The target is a dinitrogenase iron-molybdenum cofactor biosynthesis protein from Ruminococcus.

Target sequence: MSQYRIAVATADGHKVDQHFGSASRFDIYRIEDDVSAKEKTISFGNQEGCSGDHRGAEARLELVENCQYVIAARIGSRIQRYFETQRKKYFEMPGSDTDYVIEKIVEYRKRSK

Starting minibinder sequence: QKKKSKAERRREHRAEMERVILNPAQQFAPTEGLESPEAKARNAKVRELKAEALAKLKALPAEQLSPELIMDFFFERLQ

A model of the two together, with the target as the first chain:
Amino acid sequence: MSQYRIAVATADGHKVDQHFGSASRFDIYRIEDDVSAKEKTISFGNQEGCSGDHRGAEARLELVENCQYVIAARIGSRIQRYFETQRKKYFEMPGSDTDYVIEKIVEYRKRSK
Amino acid sequence: QKKKSKAERRREHRAEMERVILNPAQQFAPTEGLESPEAKARNAKVRELKAEALAKLKALPAEQLSPELIMDFFFERLQ
């Protein structure tokens, strides 16, 4: 059984349009046996981060802890270096359709098996 | 946006695409910490492709640039 998760920073669920460190919403996709499904949506407008942390980057890093891929319109260089230390992959895809990016990652993962 | 000229939007778009190109190497690299010859060769290939992608970006009109074009470029050339 093979599974992984992709986090997408998106305001509307359709376009990759959010900077990781300030994104108002993340959609979490679970890919299981190469089939993707949106597992959940997490919004920061409700202050539903864990611990009540006012430093948004830490809350967002905790949110994507279990994700192997992170997709945003922009990801700051410090966060990129941190993702690399955690062996997370990431893509900056400003303005892309979420469906396009998910599909490409699934295809890429298939070829890398 | 209402105050930005067409030329300013084109320049900003190009800068954004250059940033996307500069980052793809990490997204396609093998798992960090692998020092195998295959991982090193793949990383060297990614650096070479990054330079090629930047050169191609300069040769194209700004309106033809997109993150999808860049992702496809790397996916086609990295196996």

All structures and binding outcomes here are computed rather than measured.

The first mutant of the binder is Arg19Ala/Pro67Tyr/Phe75Ile. Arg19 forms a salt bridge with target Glu92, Pro67 rests on target Met93 and Pro94, and Phe75 lies against target Lys104 and Tyr108. Once these replacements are made, the predicted interaction is severely undermined. No reliable complex emerges. Tyrosine may be too large for proline's place, but the three effects cannot be separated. The starting design remains the current lead.

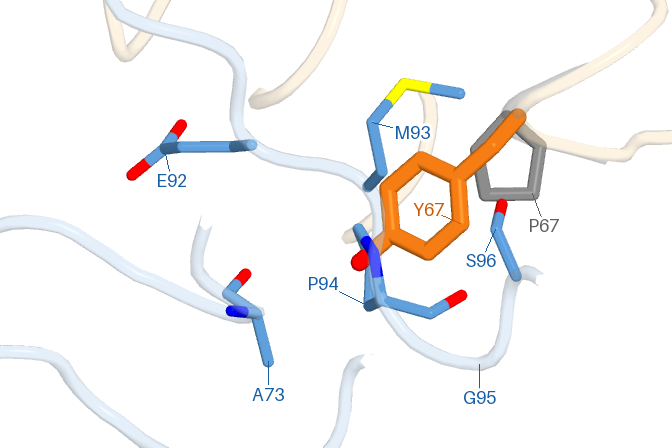
Pro67Tyr, laid onto the lead's pose near target Met93 and Pro94, with the old side chain gray, the new one orange and target residues blue. Here and below, any dashes link polar atoms that lie close in one sampled model; the description keeps to bonds found in a majority of the models.

Arg19Asp/Glu68Tyr reverses the charge facing target Glu92 and replaces a third-helix glutamate that hydrogen-bonds to target Ser96 and touches Tyr100. If we introduce this pair, we can expect much looser binding. The binder's placement becomes uncertain, perhaps because aspartate repels target Glu92 or the aromatic ring fits poorly beside the Ser96 loop.

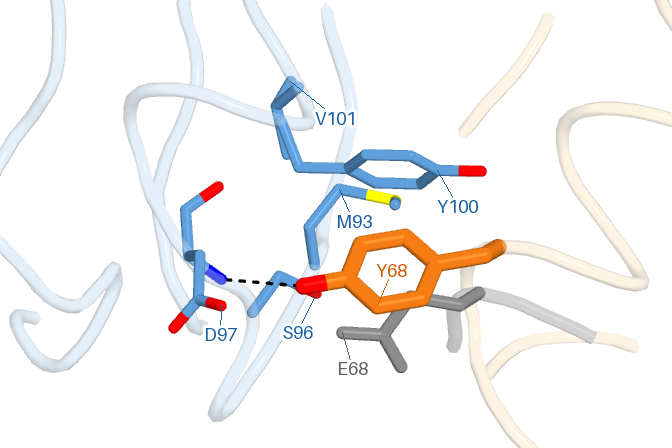
Glu68Tyr beside target Ser96, Asp97 and Tyr100.

Arg19Gly/Phe28Val alters two first-helix residues, the partners of target Glu92 and Phe91 respectively. Against the current lead, modelled binding is far weaker. No dependable contacts remain to inspect. Glycine may destabilize the helix, and valine may be too short to reach the target's ring.

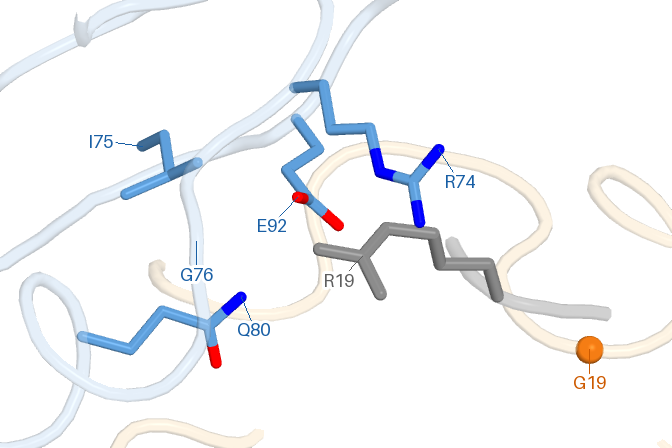
Arg19Gly, laid onto the lead's pose near target Arg74 and Glu92.

Phe28Ile/Pro67Val/Asp72Ala changes the residues on target Phe91, Met93 and Pro94, along with an aspartate that hydrogen-bonds to target Tyr100 and pairs with Lys104. Should it be adopted, the target is predicted to be held far more weakly. The model cannot place the binder with confidence, possibly because hydrophobic fit and polar pairing are disturbed together.

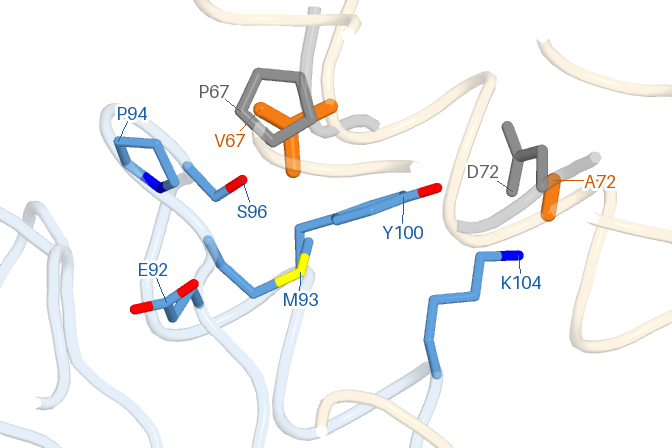
Pro67Val and Asp72Ala near target Met93, Pro94, Tyr100 and Lys104.

Arg19Ala/Val20Glu/Phe75His replaces the salt-bridging arginine, a valine that grazes target Glu92 and Pro94, and the ring on target Lys104 and Tyr108. The bottom line is much poorer predicted binding. No convincing arrangement is found. One plausible cause is that target Glu92 loses a positive neighbor and gains a negative one.

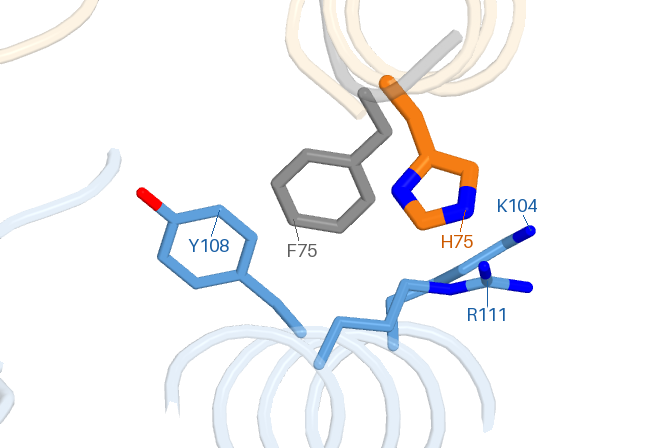
Phe75His, laid onto the lead's pose near target Lys104, Tyr108 and Arg111.

In Pro67Ala/Phe75Val/Gln79Asn, the outgoing proline touches target Met93 and Pro94, the phenylalanine touches target Lys104 and Tyr108, and the terminal glutamine has no regular partner. The predicted effect is that binding gets much stronger, and this mutant becomes the current lead.

Ala67 sits on target Met93, the Val75 backbone hydrogen-bonds to target Arg111, and Asn79 brushes target Tyr108 and Ser112. Binder Glu68 gains a bond to the backbone of target Asp97, while binder Arg19 loses its salt bridge, which therefore seems dispensable. Smaller side chains may let the third helix settle better, though no single replacement can take the credit.

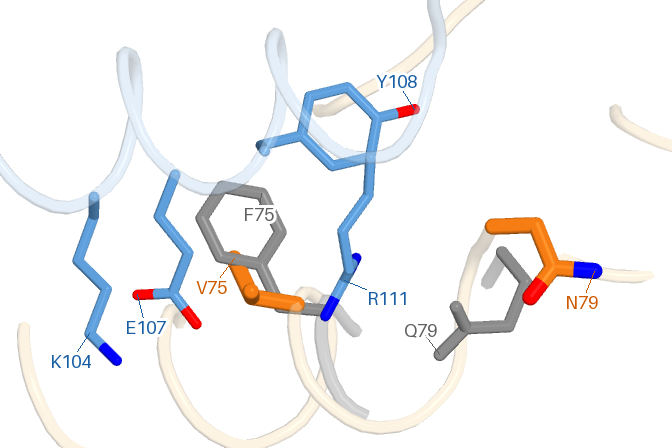
Phe75Val and Gln79Asn near target Lys104, Tyr108 and Arg111.

Arg19His/Ala67Leu/Glu68Arg changes an arginine near target Arg74, the alanine on target Met93, and the glutamate bonded to target Ser96 and Asp97. Once these replacements are made, the computed interaction is greatly weakened. The complex is poorly defined. Leucine may crowd the target, and an arginine side chain cannot accept hydrogen bonds as glutamate does.

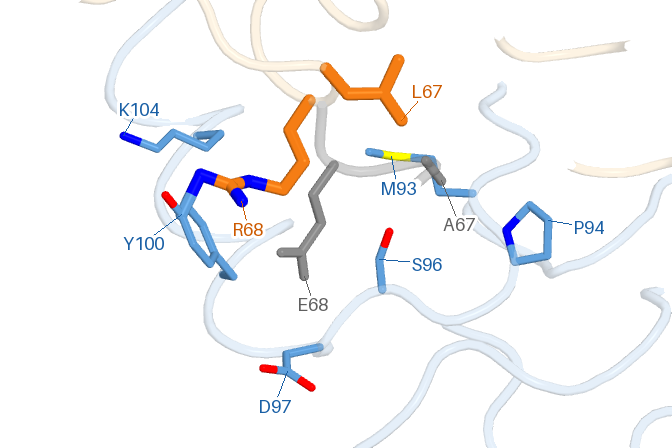
Glu68Arg and Ala67Leu near target Met93, Ser96 and Asp97.

Next is Ala29Gln/Met71Gln. The backbone of loop residue Ala29 bonds to target Lys89, while Met71 nestles among target Phe91, Met93, Tyr100 and Lys104. If we introduce both glutamines, the model gives much looser binding. It offers no trustworthy pose, and burying a polar amide in that largely hydrophobic patch is a likely cost.

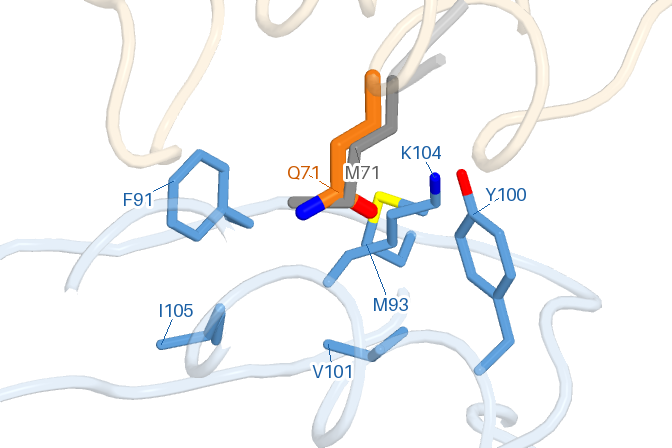
Met71Gln, laid onto the lead's pose among target Phe91, Met93, Tyr100 and Lys104.

Arg42Ile/Glu68Val/Asp72Tyr replaces a second-helix arginine bonded to target Tyr108 and the two acids that engage target Ser96, Asp97, Tyr100 and Lys104. Compared with the current lead, predicted binding is far weaker. The docking is uncertain, perhaps because so many polar links are exchanged for greasier groups at once.

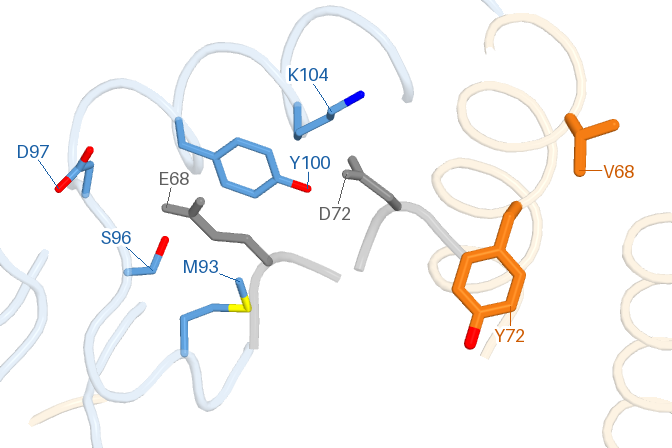
Glu68Val and Asp72Tyr, laid onto the lead's pose near target Ser96, Tyr100 and Lys104.

In Phe28Ile/Leu78Thr, the outgoing ring contacts target Phe91 and Tyr108, and the leucine bonds through its backbone to target Arg111. Should the pair be adopted, the target is expected to be held much more weakly. No clear binding mode results. Every mutant that shrinks Phe28 fares badly, suggesting that its aromatic reach matters, although each carries other replacements.

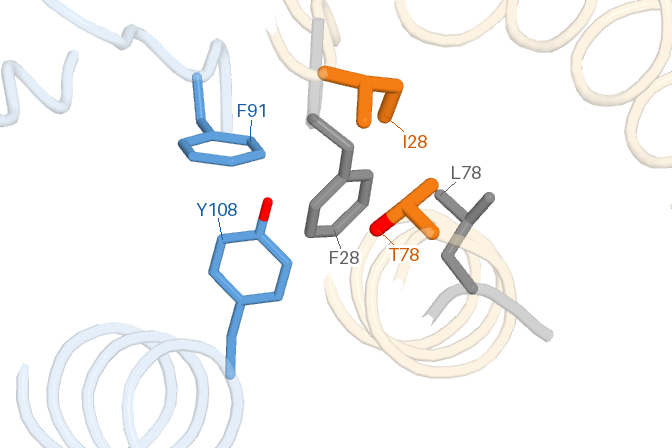
Phe28Ile and Leu78Thr with target Phe91 and Tyr108.

Arg19Ala/Glu68Asn removes the positive charge near target Arg74 and shortens the side chain reaching target Ser96 and Asp97. The bottom line is poorer computed binding. Ala19 makes no lasting contact. Asn68 still bonds to target Ser96 and touches Tyr100, but misses the Asp97 backbone, so the shorter amide may do only part of glutamate's job.

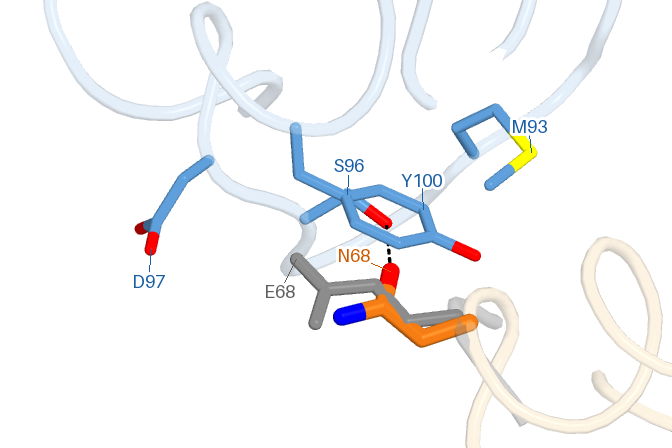
Glu68Asn beside target Ser96, Asp97 and Tyr100.

Ala67Ile/Glu68Leu changes the neighbors facing target Met93 and the Ser96 loop. The likely effect, by prediction, is that binding gets much weaker. The binder finds no well-defined seat. Isoleucine may be too bulky for alanine's place, and leucine's side chain has no hydrogen bonds to offer the loop.

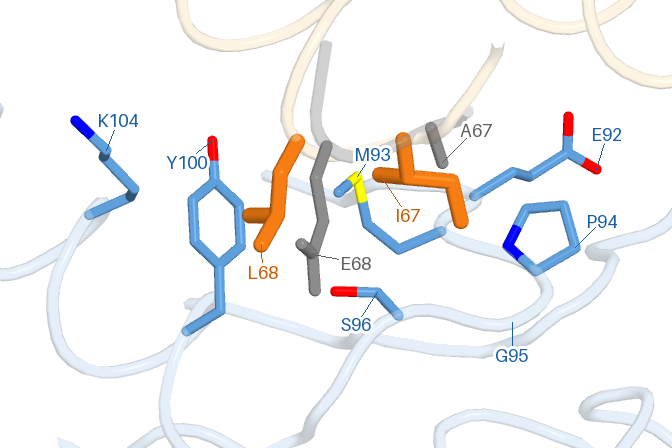
Glu68Leu and Ala67Ile, laid onto the lead's pose near target Met93, Ser96 and Tyr100.

Gln26Lys/Met71Phe/Asp72Tyr replaces a glutamine contacting target Tyr90 and the Glu92 backbone, the methionine in the hydrophobic patch, and the aspartate paired with target Lys104. Once this is done, the modelled interaction is badly undermined. The new contacts cannot be read reliably, but two adjacent rings may keep the third helix from lying close.

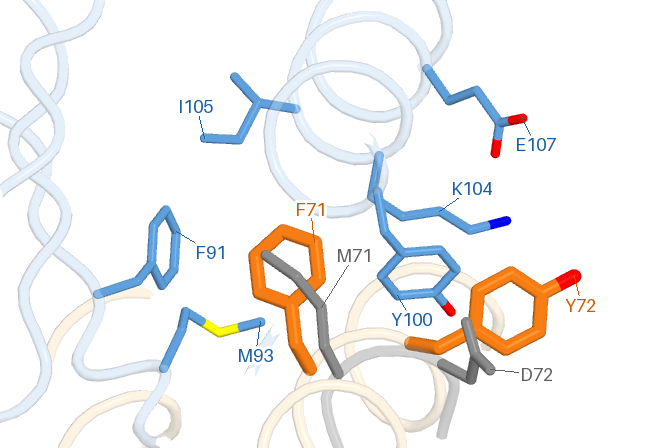
Met71Phe and Asp72Tyr near target Phe91, Met93, Tyr100 and Lys104.

Pro24Leu/Glu35Asp changes a first-helix proline and a loop glutamate, neither in steady contact with the target. If we introduce both, we see much tighter predicted binding, and this mutant becomes the current lead.

Leu24 lies against target Phe91 and Met93. Next to it, binder Asn23 gains contact with target Phe91 and hydrogen bonds to the backbone of target Tyr90 and Glu92, while binder Ala29 and Thr31 give up contacts. Asp35 has no steady partner. Leucine is thus the likelier contributor, adding hydrophobic surface and restoring the backbone NH that proline denies a helix.

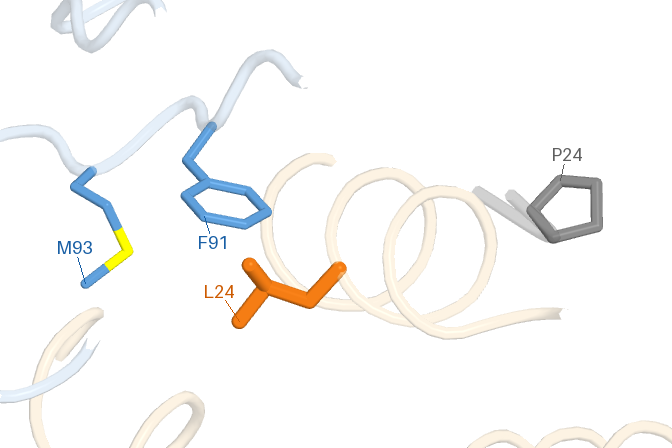
Pro24Leu against target Phe91 and Met93, with the old binder laid onto the new pose.

Leu24Pro/Val75Ile reverts the leucine on target Phe91 and Met93 and enlarges the valine whose backbone bonds to target Arg111. Against the current lead, computed binding is far weaker. Pro24 falls out of contact and binder Asn23 loses its bonds to the target strand, whereas Ile75 keeps the backbone bond and reaches target Lys104. This points to proline as the probable cause.

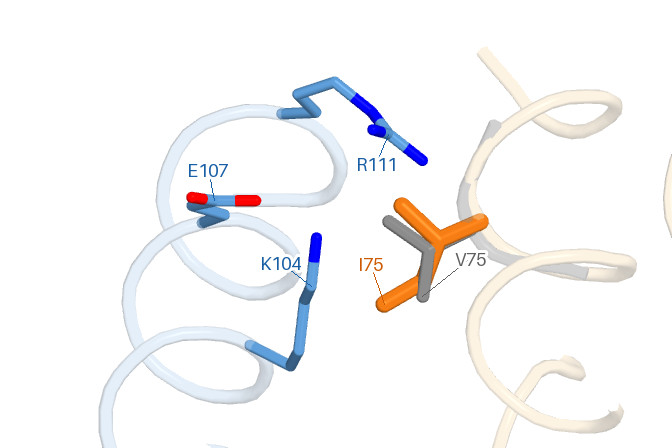
Val75Ile near target Lys104, Glu107 and Arg111.

Glu68Thr/Met71Arg/Asp72Thr rewrites the third-helix face that covers target Phe91, Met93, Ser96, Tyr100 and Lys104. Should it be adopted, the model has the target held far more weakly. No credible complex forms. Arginine would put a charge in the hydrophobic patch, near target Lys104, which is probably costly.

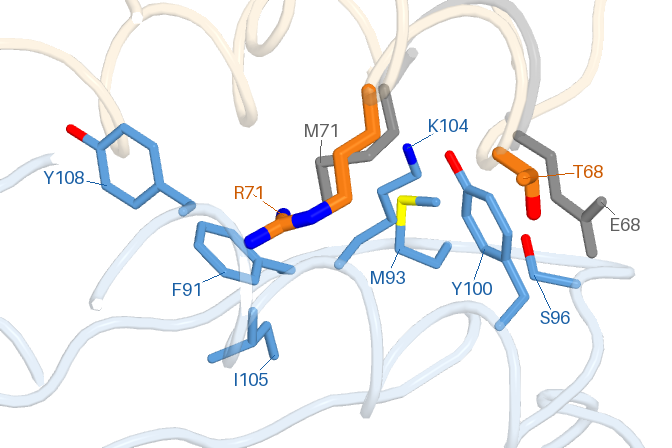
Met71Arg and Glu68Thr, laid onto the lead's pose near target Phe91, Met93, Ser96 and Lys104.

Val20Arg/Asn23Ile replaces the valine on target Pro94 and the asparagine bonded to the backbone of target Tyr90 and Glu92. The bottom line is much poorer predicted binding. Ile23 touches target Tyr90 but cannot make those bonds. Arg20 bonds to the target Glu92 backbone, yet approaches the like-charged target Arg74, and binder Leu24 slips off target Met93. The returning salt bridge from binder Arg19 apparently does not compensate.

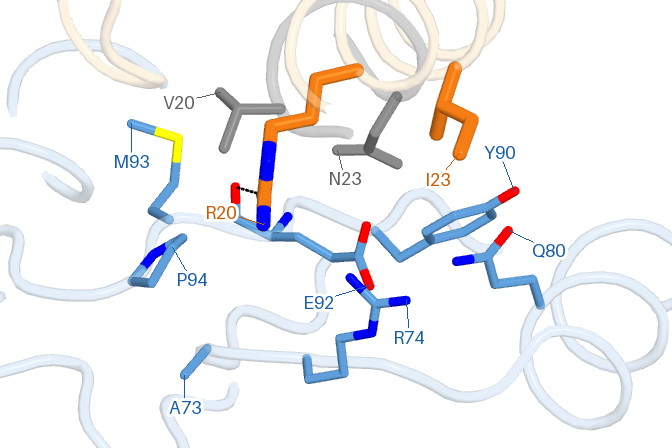
Asn23Ile and Val20Arg near target Arg74, Tyr90, Glu92 and Pro94.

Met71Ile/Asp72Glu/Leu78Trp changes the methionine in the hydrophobic patch, the aspartate bonded to target Tyr100 and Lys104, and a tail leucine now without a steady partner. The expected effect is that binding gets neither appreciably stronger nor weaker, so the current lead stays. Ile71 retains only target Met93 and Lys104, and Glu72 merely skims its partners. Trp78 lies on target Tyr108 and Arg111 and hydrogen-bonds to Ser112, gains that may offset the losses.

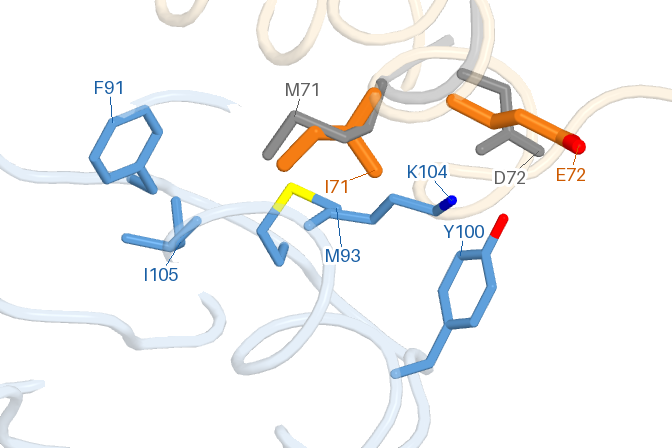
Met71Ile and Asp72Glu near target Phe91, Met93, Tyr100 and Lys104.

The best design overall carries Pro24Leu/Glu35Asp/Pro67Ala/Phe75Val/Gln79Asn. It has a confidently modelled interface and is predicted to bind far better than the start.

Final sequence: QKKKSKAERRREHRAEMERVILNLAQQFAPTEGLDSPEAKARNAKVRELKAEALAKLKALPAEQLSAELIMDFFVERLN

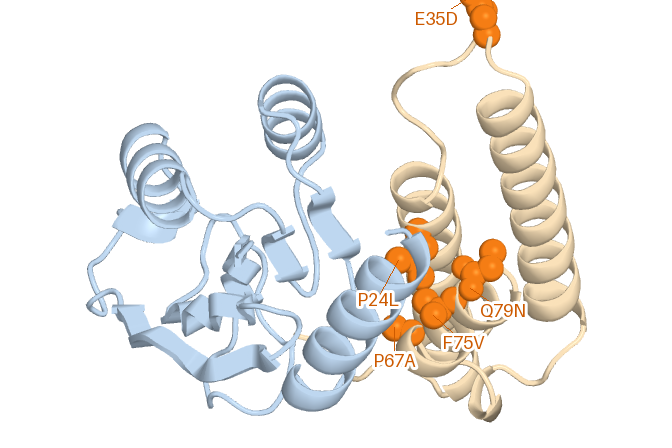
The whole final complex, with the target pale blue, the binder pale orange and side chains that differ from the start as orange spheres.

The predictions favor a binder that covers target Phe91 and Met93 with hydrophobic side chains: leucine at 24, phenylalanine at 28 and methionine at 71, where isoleucine is tolerated in one combination. They favor small residues nearby, alanine at 67 and valine at 75. Polar groups complete the interface, with binder Asn23 bonding to the target's strand backbone, Glu68 reaching the target's Ser96 and Asp97 loop, and an acid at 72 facing target Tyr100 and Lys104.

They disfavor proline at binder position 24, charge at 20, bulk at 67, hydrophobic replacements at 23 or 68, loss of the ring at 28, and polar, charged or aromatic residues at 71. Since every mutant combines replacements, each of these preferences is an inference from the predicted patterns.